Interviewer: Our target is a DUF3168 domain-containing protein from Hyphomicrobiales: MARLATIEAVEARLKAAWSASQWASTPVVGVLNPEARPANGGAHLLVQYPITNAEQISLGAPGANVWRDVGVFSVLVHQPKAKFRLAIEQADAVAAIFRGRWFDGVQCWAPSGAEIDDRNDKALFFVMSVAVPYQADLVG

The starting minibinder is: SYEEMLERFRKVLARGQRAYREGKDDDEELKQEMIDAIVVLFRAVFGEDLDAEEIREVAEGFSFLQAVRFLRSLLKLAS

Computed backbone of the complex, before any changes:
Amino acid sequence: MARLATIEAVEARLKAAWSASQWASTPVVGVLNPEARPANGGAHLLVQYPITNAEQISLGAPGANVWRDVGVFSVLVHQPKAKFRLAIEQADAVAAIFRGRWFDGVQCWAPSGAEIDDRNDKALFFVMSVAVPYQADLVG
Amino acid sequence: SYEEMLERFRKVLARGQRAYREGKDDDEELKQEMIDAIVVLFRAVFGEDLDAEEIREVAEGFSFLQAVRFLRSLLKLAS
């Protein structure tokens, strides 16, 4: 389970970059704004945190240690099936937002590349998935 | 038959994966075989009303690795 500080950093970065892009009309839905999910199955980006592992990496007093989370967050681009070209373009843009970036204590490694998501509901959407490996060092 | 087609495309995927692992990802003929399979499978999975030429146009822009990944995902969805 990802830490709140990591979720805040990731979703703030994505939302800021997205709102400044040509794709701003496609809403971003994350843990911090679940109500933004379109009611009618409309196009959207969904942020998920499927993998997080934590370990202590410093020697210090309780509450003053450095902890390292190593995990993956995913951004799922949902578009109508006829707009599969748009979904692919948006997935590439998401990957570029995070590829090799360091921000707010989060260090992103290279995304795994955009792929067709084979686990989501195919009845409504064509879905592209971008998986972003990361580490986050936090004091606690 | 449908199953014979899937098995043929699985063999194309295996050849693509091997070529990529061996650093032979400049094989344009094999890439075109993967793109041909992608067009067929994409329509089988997401709907035959989708325009085959538009799908092909998009797939022509894939890197070799992207073609391998799309073909793998489509075969999983079609199976």
């Amino acid at each position: 389970m990802a830490r709140l500080a990591t979720i805040e950093a990731v979703e703030a970065r994505l939302k800021a970059a997205w709102s400044a892009s040509q794709w701003a009309s496609t809403p971003v839905v994350g843990v911090l704004n679940p109500e933004a999910r379109p009611a009618n199955g409309g196009a959207h980006l969904l942020v998920q945190y499927p993998i997080t592992n934590a370990e202590q990496i410093s020697l210090g007093a309780p509450g003053a240690n450095v902890w390292r989370d190593v995990g993956v967050f995913s951004v799922l681009v949902h578009q109508p099936k006829a707009k599969f070209r748009l979904a692919i373009e948006q997935a590439d843009a998401v990957a570029a937002i995070f590829r090799g970036r360091w921000f707010d204590g989060v260090q992103c490694w290279a995304p795994s590349g955009a792929e067709i998501d084979d686990r989501n509901d195919k009845a409504l959407f064509f879905v592209m998935s971008v998986a972003v490996p990361y580490q986050a060092d936090l004091v606690g | 038959s449908y199953e014979e087609m899937l098995e043929r495309f699985r063999k194309v995927l295996a050849r693509g994966q091997r070529a990529y692992r061996e650093g032979k990802d400049d094989d344009e003929e094999l890439k075109q075989e993967m793109i041909d399979a992608i067009v067929v499978l994409f329509r089988a999975v997401f709907g035959e009303d989708l325009d085959a030429e538009e799908i092909r146009e998009v797939a022509e822009g894939f890197s070799f690795l992207q073609a391998v990944r799309f073909l793998r995902s489509l075969l999983k969805l079609a199976s």

Where do they meet?

Designer: The binder covers a hydrophobic target patch of F84, I88, I116, F126 and M128. Around it lie positive K81, R85 and K122 and negative D92, E115 and D118. The binder has 79 residues, so any higher number belongs to the target. Every structure here is computed, not measured, as is each verdict on whether binding rises, falls or holds.

Interviewer: The starting design is our incumbent, the best so far. What does F42L/F46V/S73N do?

Designer: It brings a large predicted loss, with no reliable placement on the target. In the incumbent's second helix, F42 rests against target F84 and F126, and F46 against K81 and F126. Smaller side chains may leave that surface poorly covered, though S73N could also contribute.

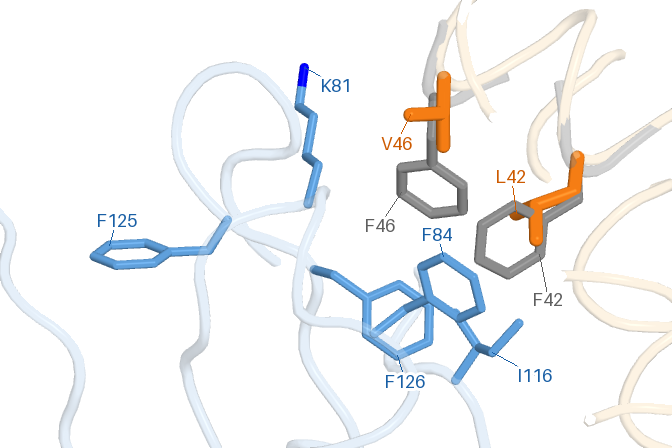
F42L and F46V overlaid on the incumbent's pose near K81, F84 and F126, with old side chains gray, new ones orange and target residues blue. Only one of the repeated predictions is pictured each time, with dashes for its possible hydrogen bonds; the text follows the consensus of the predictions, so the two can differ.

Interviewer: And E54D/I55M/R72E?

Designer: That mutant comes out far behind in the prediction, and its position is uncertain. Binder E54 and I55, in the third helix, touch F84, while E54 and R72 form salt bridges with R85 and E115, respectively. Aspartate shortens one reach, and glutamate at 72 would face another acid. Either could hurt.

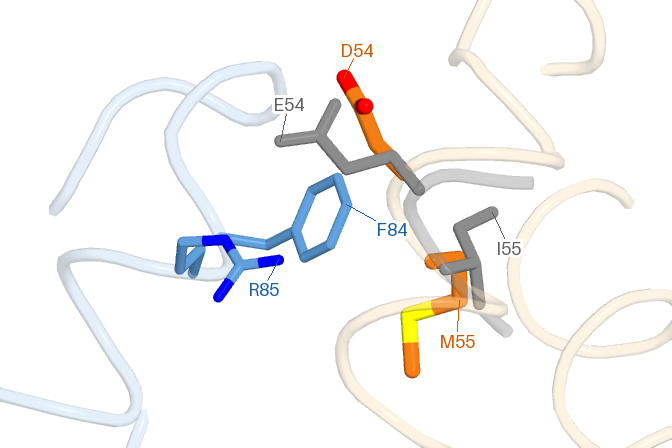
E54D and I55M beside target F84 and R85.

Interviewer: What about S73H alone, in the fourth helix?

Designer: It is less likely to bind, by the model. Serine only grazes target E115 and I116, whereas histidine hydrogen-bonds to E115 and D118. Those added contacts don't explain the loss.

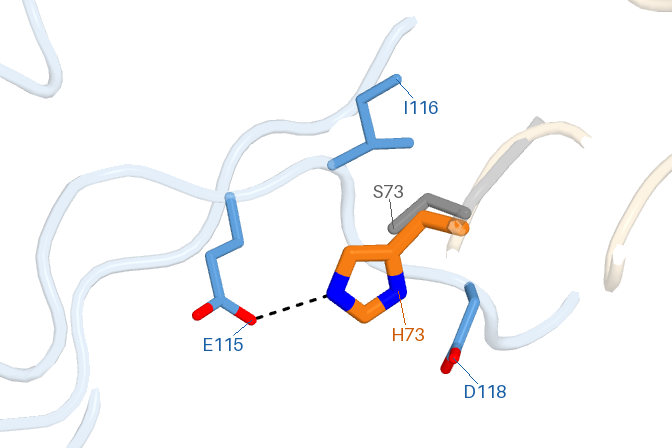
S73H with target E115, I116 and D118.

Interviewer: How does L50D/I55R/K76S fare?

Designer: The predicted loss is large, and no dependable complex emerges. Charges replace the binder's hydrophobic loop residue L50, against A82, and I55, against F84. Serine also lacks the charge that pairs K76 with D118. The blame can't be divided.

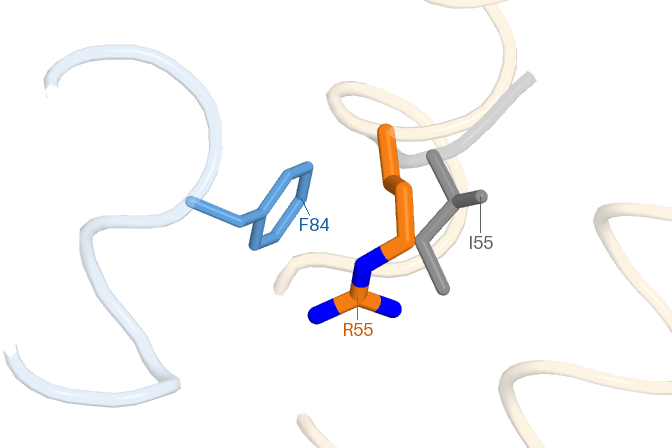
I55R overlaid on the incumbent's pose beside target F84.

Interviewer: What happens with F42M/S73H/K76R?

Designer: It comes out ahead in the prediction and becomes the incumbent. M42 keeps contact with F84 and F126, R76 keeps the D118 salt bridge, and binder L50 now reaches F84. H73 again hydrogen-bonds to E115 and D118, and also lies against I116. Since histidine alone loses, the gain probably depends on one or both companions, perhaps through methionine's flexibility or arginine's broader charged group.

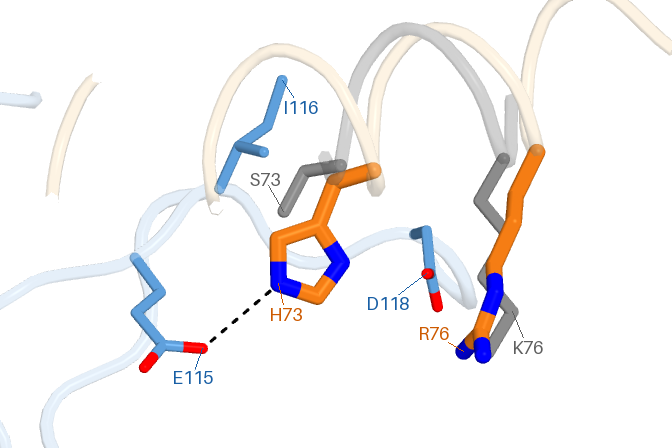
S73H and K76R near target E115, I116 and D118.

Interviewer: And on top of that, F46Y/G61K/H73A?

Designer: This is a predicted gain, and all three replacements carry forward. Tyrosine retains phenylalanine's contacts with K81, K122 and F126. Alanine gives up the hydrogen bonds and simply touches I116. K61, in the third helix, brings a positive charge near target R85, which ought to be unfavorable. The contacts leave the gain unexplained.

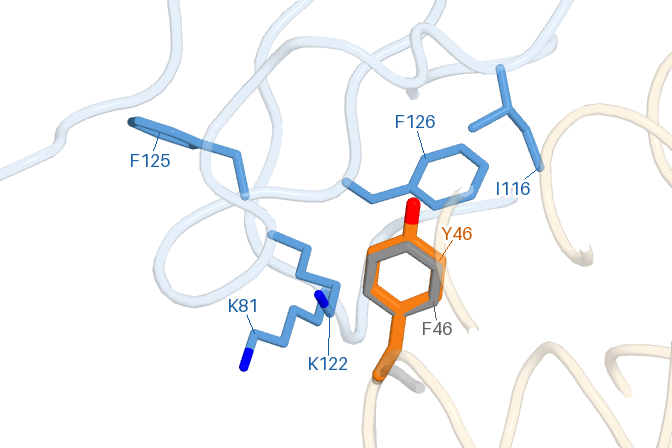
F46Y among target K81, K122 and F126.

Interviewer: What comes of Y46E/E57F/A73R?

Designer: The mutant is much less likely to bind, by the model. E46 forms salt bridges with K81 and K122, and R73 with E115 and D118. But position 46 loses its ring, and F57 cannot pair with R85. Elsewhere, binder E54 loses its R85 bridge, V45 leaves K122 and V58 leaves F84. The new charge pairs apparently don't compensate.

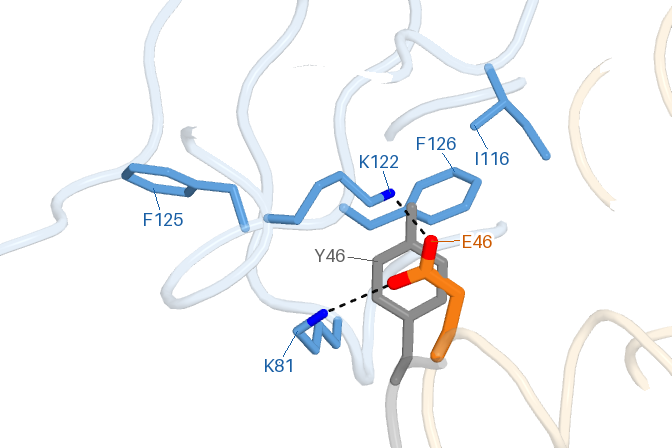
Y46E near target K81, K122 and F126.

Interviewer: How about M42F/Y46M/F70W?

Designer: It falls far behind in the prediction. In the fourth helix, tryptophan adds F126 to the contacts F70 makes with I88, I116 and M128. However, M46 misses K122, as does binder V45, and L50 and V58 come away from F84. The bigger ring may displace the binder, though the other replacements could be responsible.

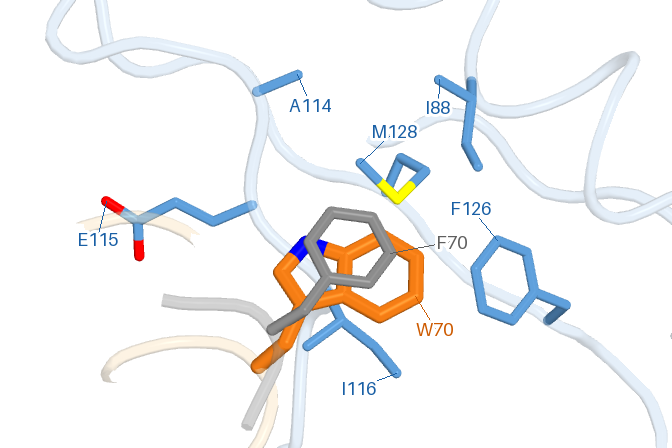
F70W beside target I88, I116, F126 and M128.

Interviewer: What does the model make of V58Q/F62G/R76Y?

Designer: It predicts a large loss and cannot settle on a binding arrangement. Polar glutamine replaces a valine lying against F84 and R85, and tyrosine removes the charge facing D118. Binder F62 has no stable target contact, but glycine might loosen its loop.

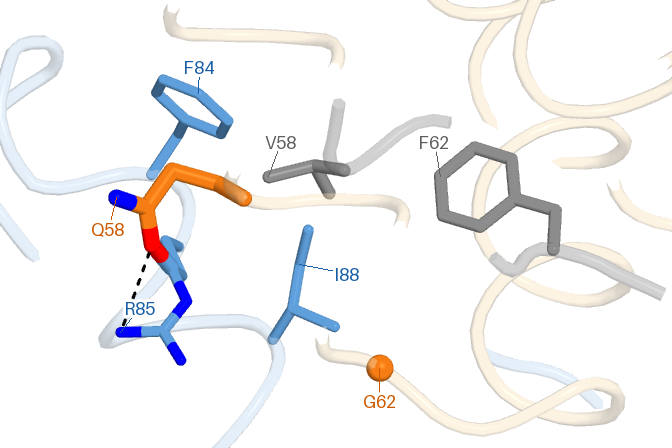
V58Q and F62G near target F84, R85 and I88.

Interviewer: And D25E/M42F/Y46F?

Designer: That comes out behind in the prediction. Loop position 25 has no lasting target contact either way. F42 touches the same residues as methionine, but F46 misses K122, and binder L50 leaves F84. That L50 contact appears with F42M and disappears in both reversions, hinting that methionine helps seat the neighboring loop.

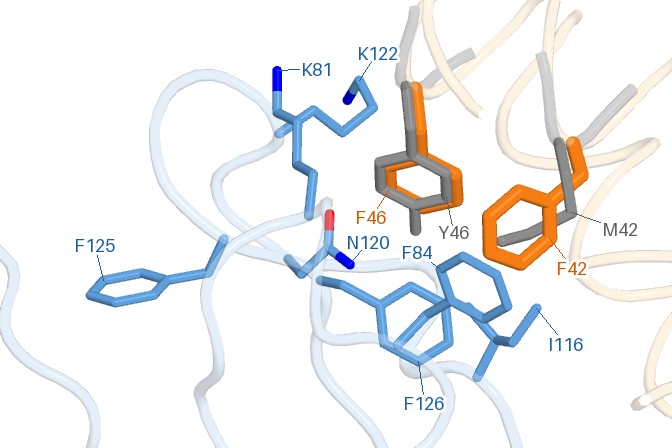
M42F and Y46F near target K81, F84, K122 and F126.

Interviewer: What does Q66R do?

Designer: It is more likely to bind, by the model, and takes over as incumbent. Glutamine, in the fourth helix, has no consistent partner, whereas arginine forms a salt bridge with target D92. Binder F62 also settles against I88, although L77 loses a backbone hydrogen bond to K122. This replacement earns the credit alone, probably by anchoring the patch's edge.

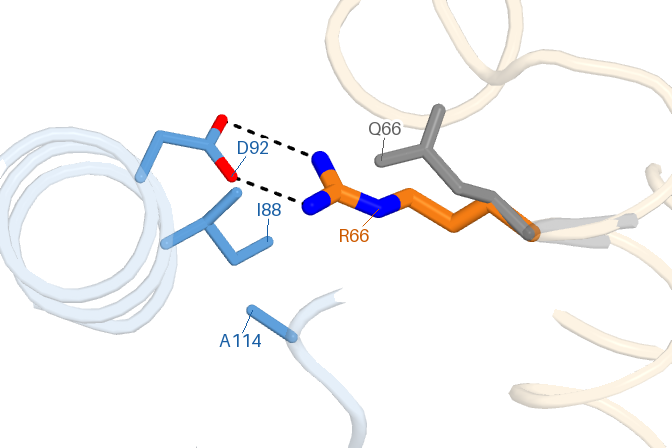
Q66R with target I88, D92 and A114.

Interviewer: What about Y46F/R66E/R76K?

Designer: The result is a large predicted loss. F46 still touches K81 and F126, adding K122, and K76 still pairs with D118. Glutamate at 66 forfeits the D92 bridge, and binder F62 leaves I88. The charge reversal is the likeliest cause, though it isn't isolated.

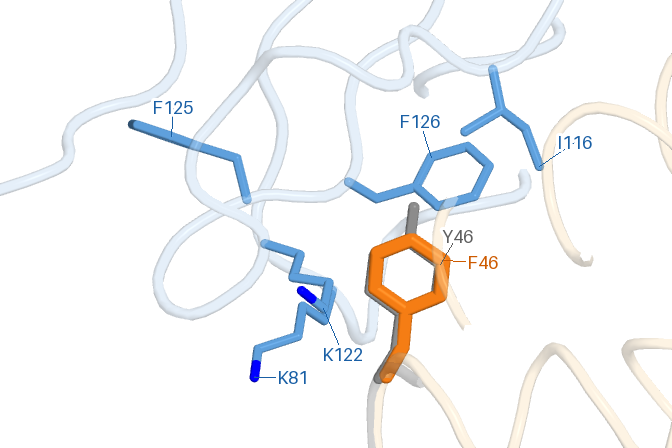
Y46F beside target K81, K122 and F126.

Interviewer: And R66K alone?

Designer: Lysine comes out behind in the prediction. It keeps the D92 salt bridge, so the contacts don't explain the difference. Arginine's longer reach and flat, hydrogen-bonding tip may suit that aspartate better.

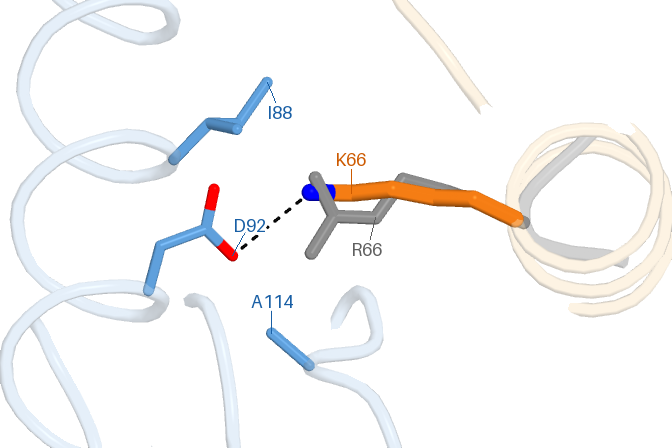
R66K near target I88 and D92.

Interviewer: How does L50W/V58Y/F62Y turn out?

Designer: It is far less likely to bind, by the model, and has no trustworthy placement. In the incumbent, L50 now just brushes K81 and A82, V58 meets F84 and R85, and F62 meets I88. Enlarging all three may crowd this helix of the target.

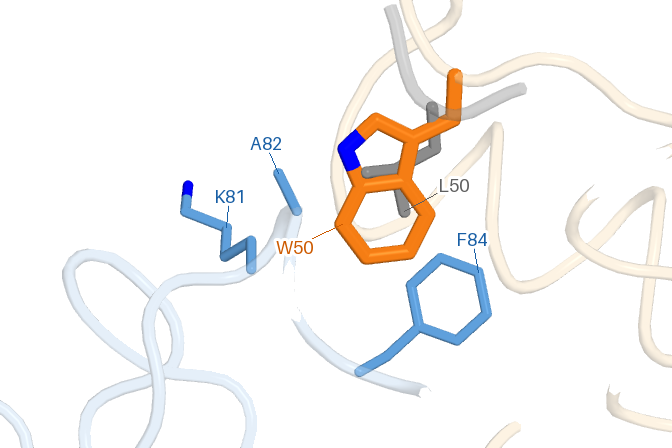
L50W overlaid on the incumbent's pose near target K81, A82 and F84.

Interviewer: And V45Y/L50E/F70I?

Designer: The predicted loss is large, with the complex left unresolved. The mutant puts a bulky ring where V45 touches K122, adds charge to the loop at 50, and removes the ring covering I88, I116 and M128. Any of these might disturb the fit.

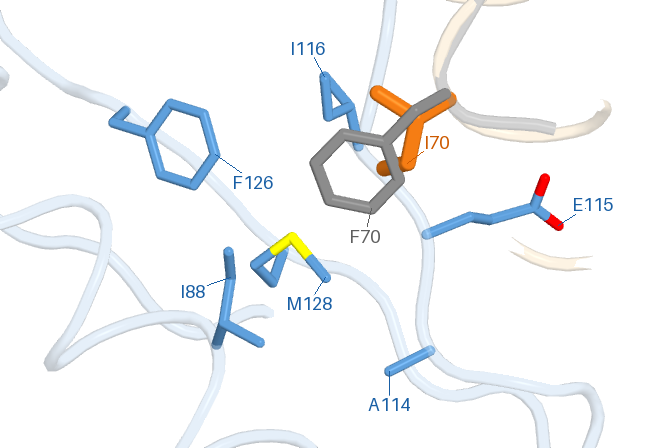
F70I overlaid on the incumbent's pose near target I88, I116 and M128.

Interviewer: What about F70H by itself?

Designer: It trails the incumbent in the prediction. Histidine keeps I116 and M128 but loses I88. A smaller, more polar ring seems a poorer match for this hydrophobic surface.

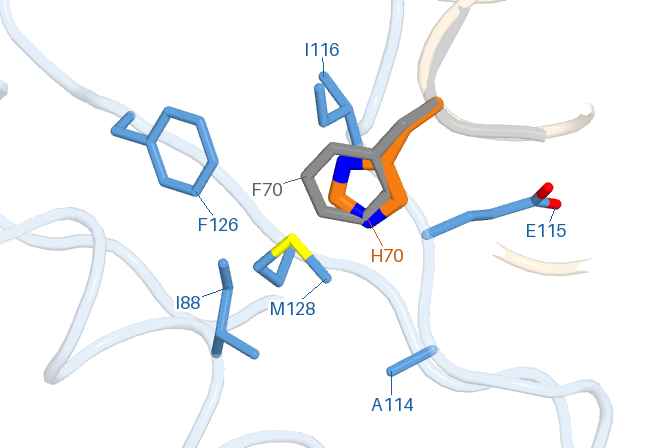
F70H among target I88, I116 and M128.

Interviewer: And A73R alone?

Designer: Predicted binding is about unchanged, so alanine stays. Arginine keeps the I116 contact and adds salt bridges to E115 and D118, perhaps offset by the cost of shedding water and immobilizing a long side chain. This suggests that the loss with Y46E/E57F/A73R owes more to the other replacements.

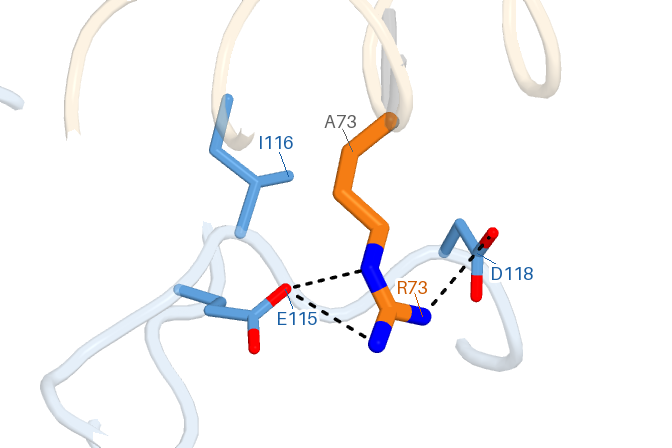
A73R beside target E115, I116 and D118.

Interviewer: Which design is best overall?

Designer: The one carrying F42M/F46Y/G61K/Q66R/S73A/K76R. It comes out far ahead of the start in the prediction, with a confidently modelled interface.

Its sequence is: SYEEMLERFRKVLARGQRAYREGKDDDEELKQEMIDAIVVLMRAVYGEDLDAEEIREVAEKFSFLRAVRFLRALLRLAS

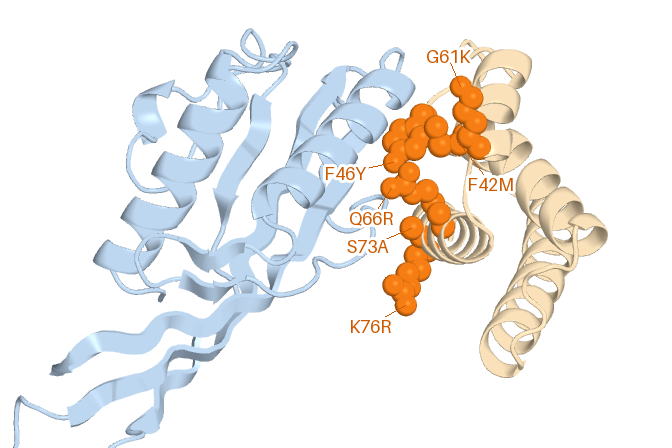
The final complex, with the target pale blue, the binder pale orange and side chains differing from the start as orange spheres.

Interviewer: So what does this target want from a binder?

Designer: The predictions favor a closely fitted hydrophobic center. Binder F70 covers I88, I116 and M128, helped by F62 on I88 and L74 on I116. M42 and Y46 cover F126, while M42, I55 and V58 surround F84. Around the rim, they favor complementary charges: arginine at 66 for D92, positive side chains at 72 and 76 for E115 and D118, and glutamates at 54 and 57 for R85. Alanine suffices at 73, where extra polar contacts bring no gain by themselves.

The firmest preferences, from single replacements, are arginine over glutamine or lysine at 66 and phenylalanine over histidine at 70. More tentatively, the combined mutants argue against reversing rim charges, putting charges at hydrophobic positions, and greatly shrinking or enlarging the side chains that cover the patch.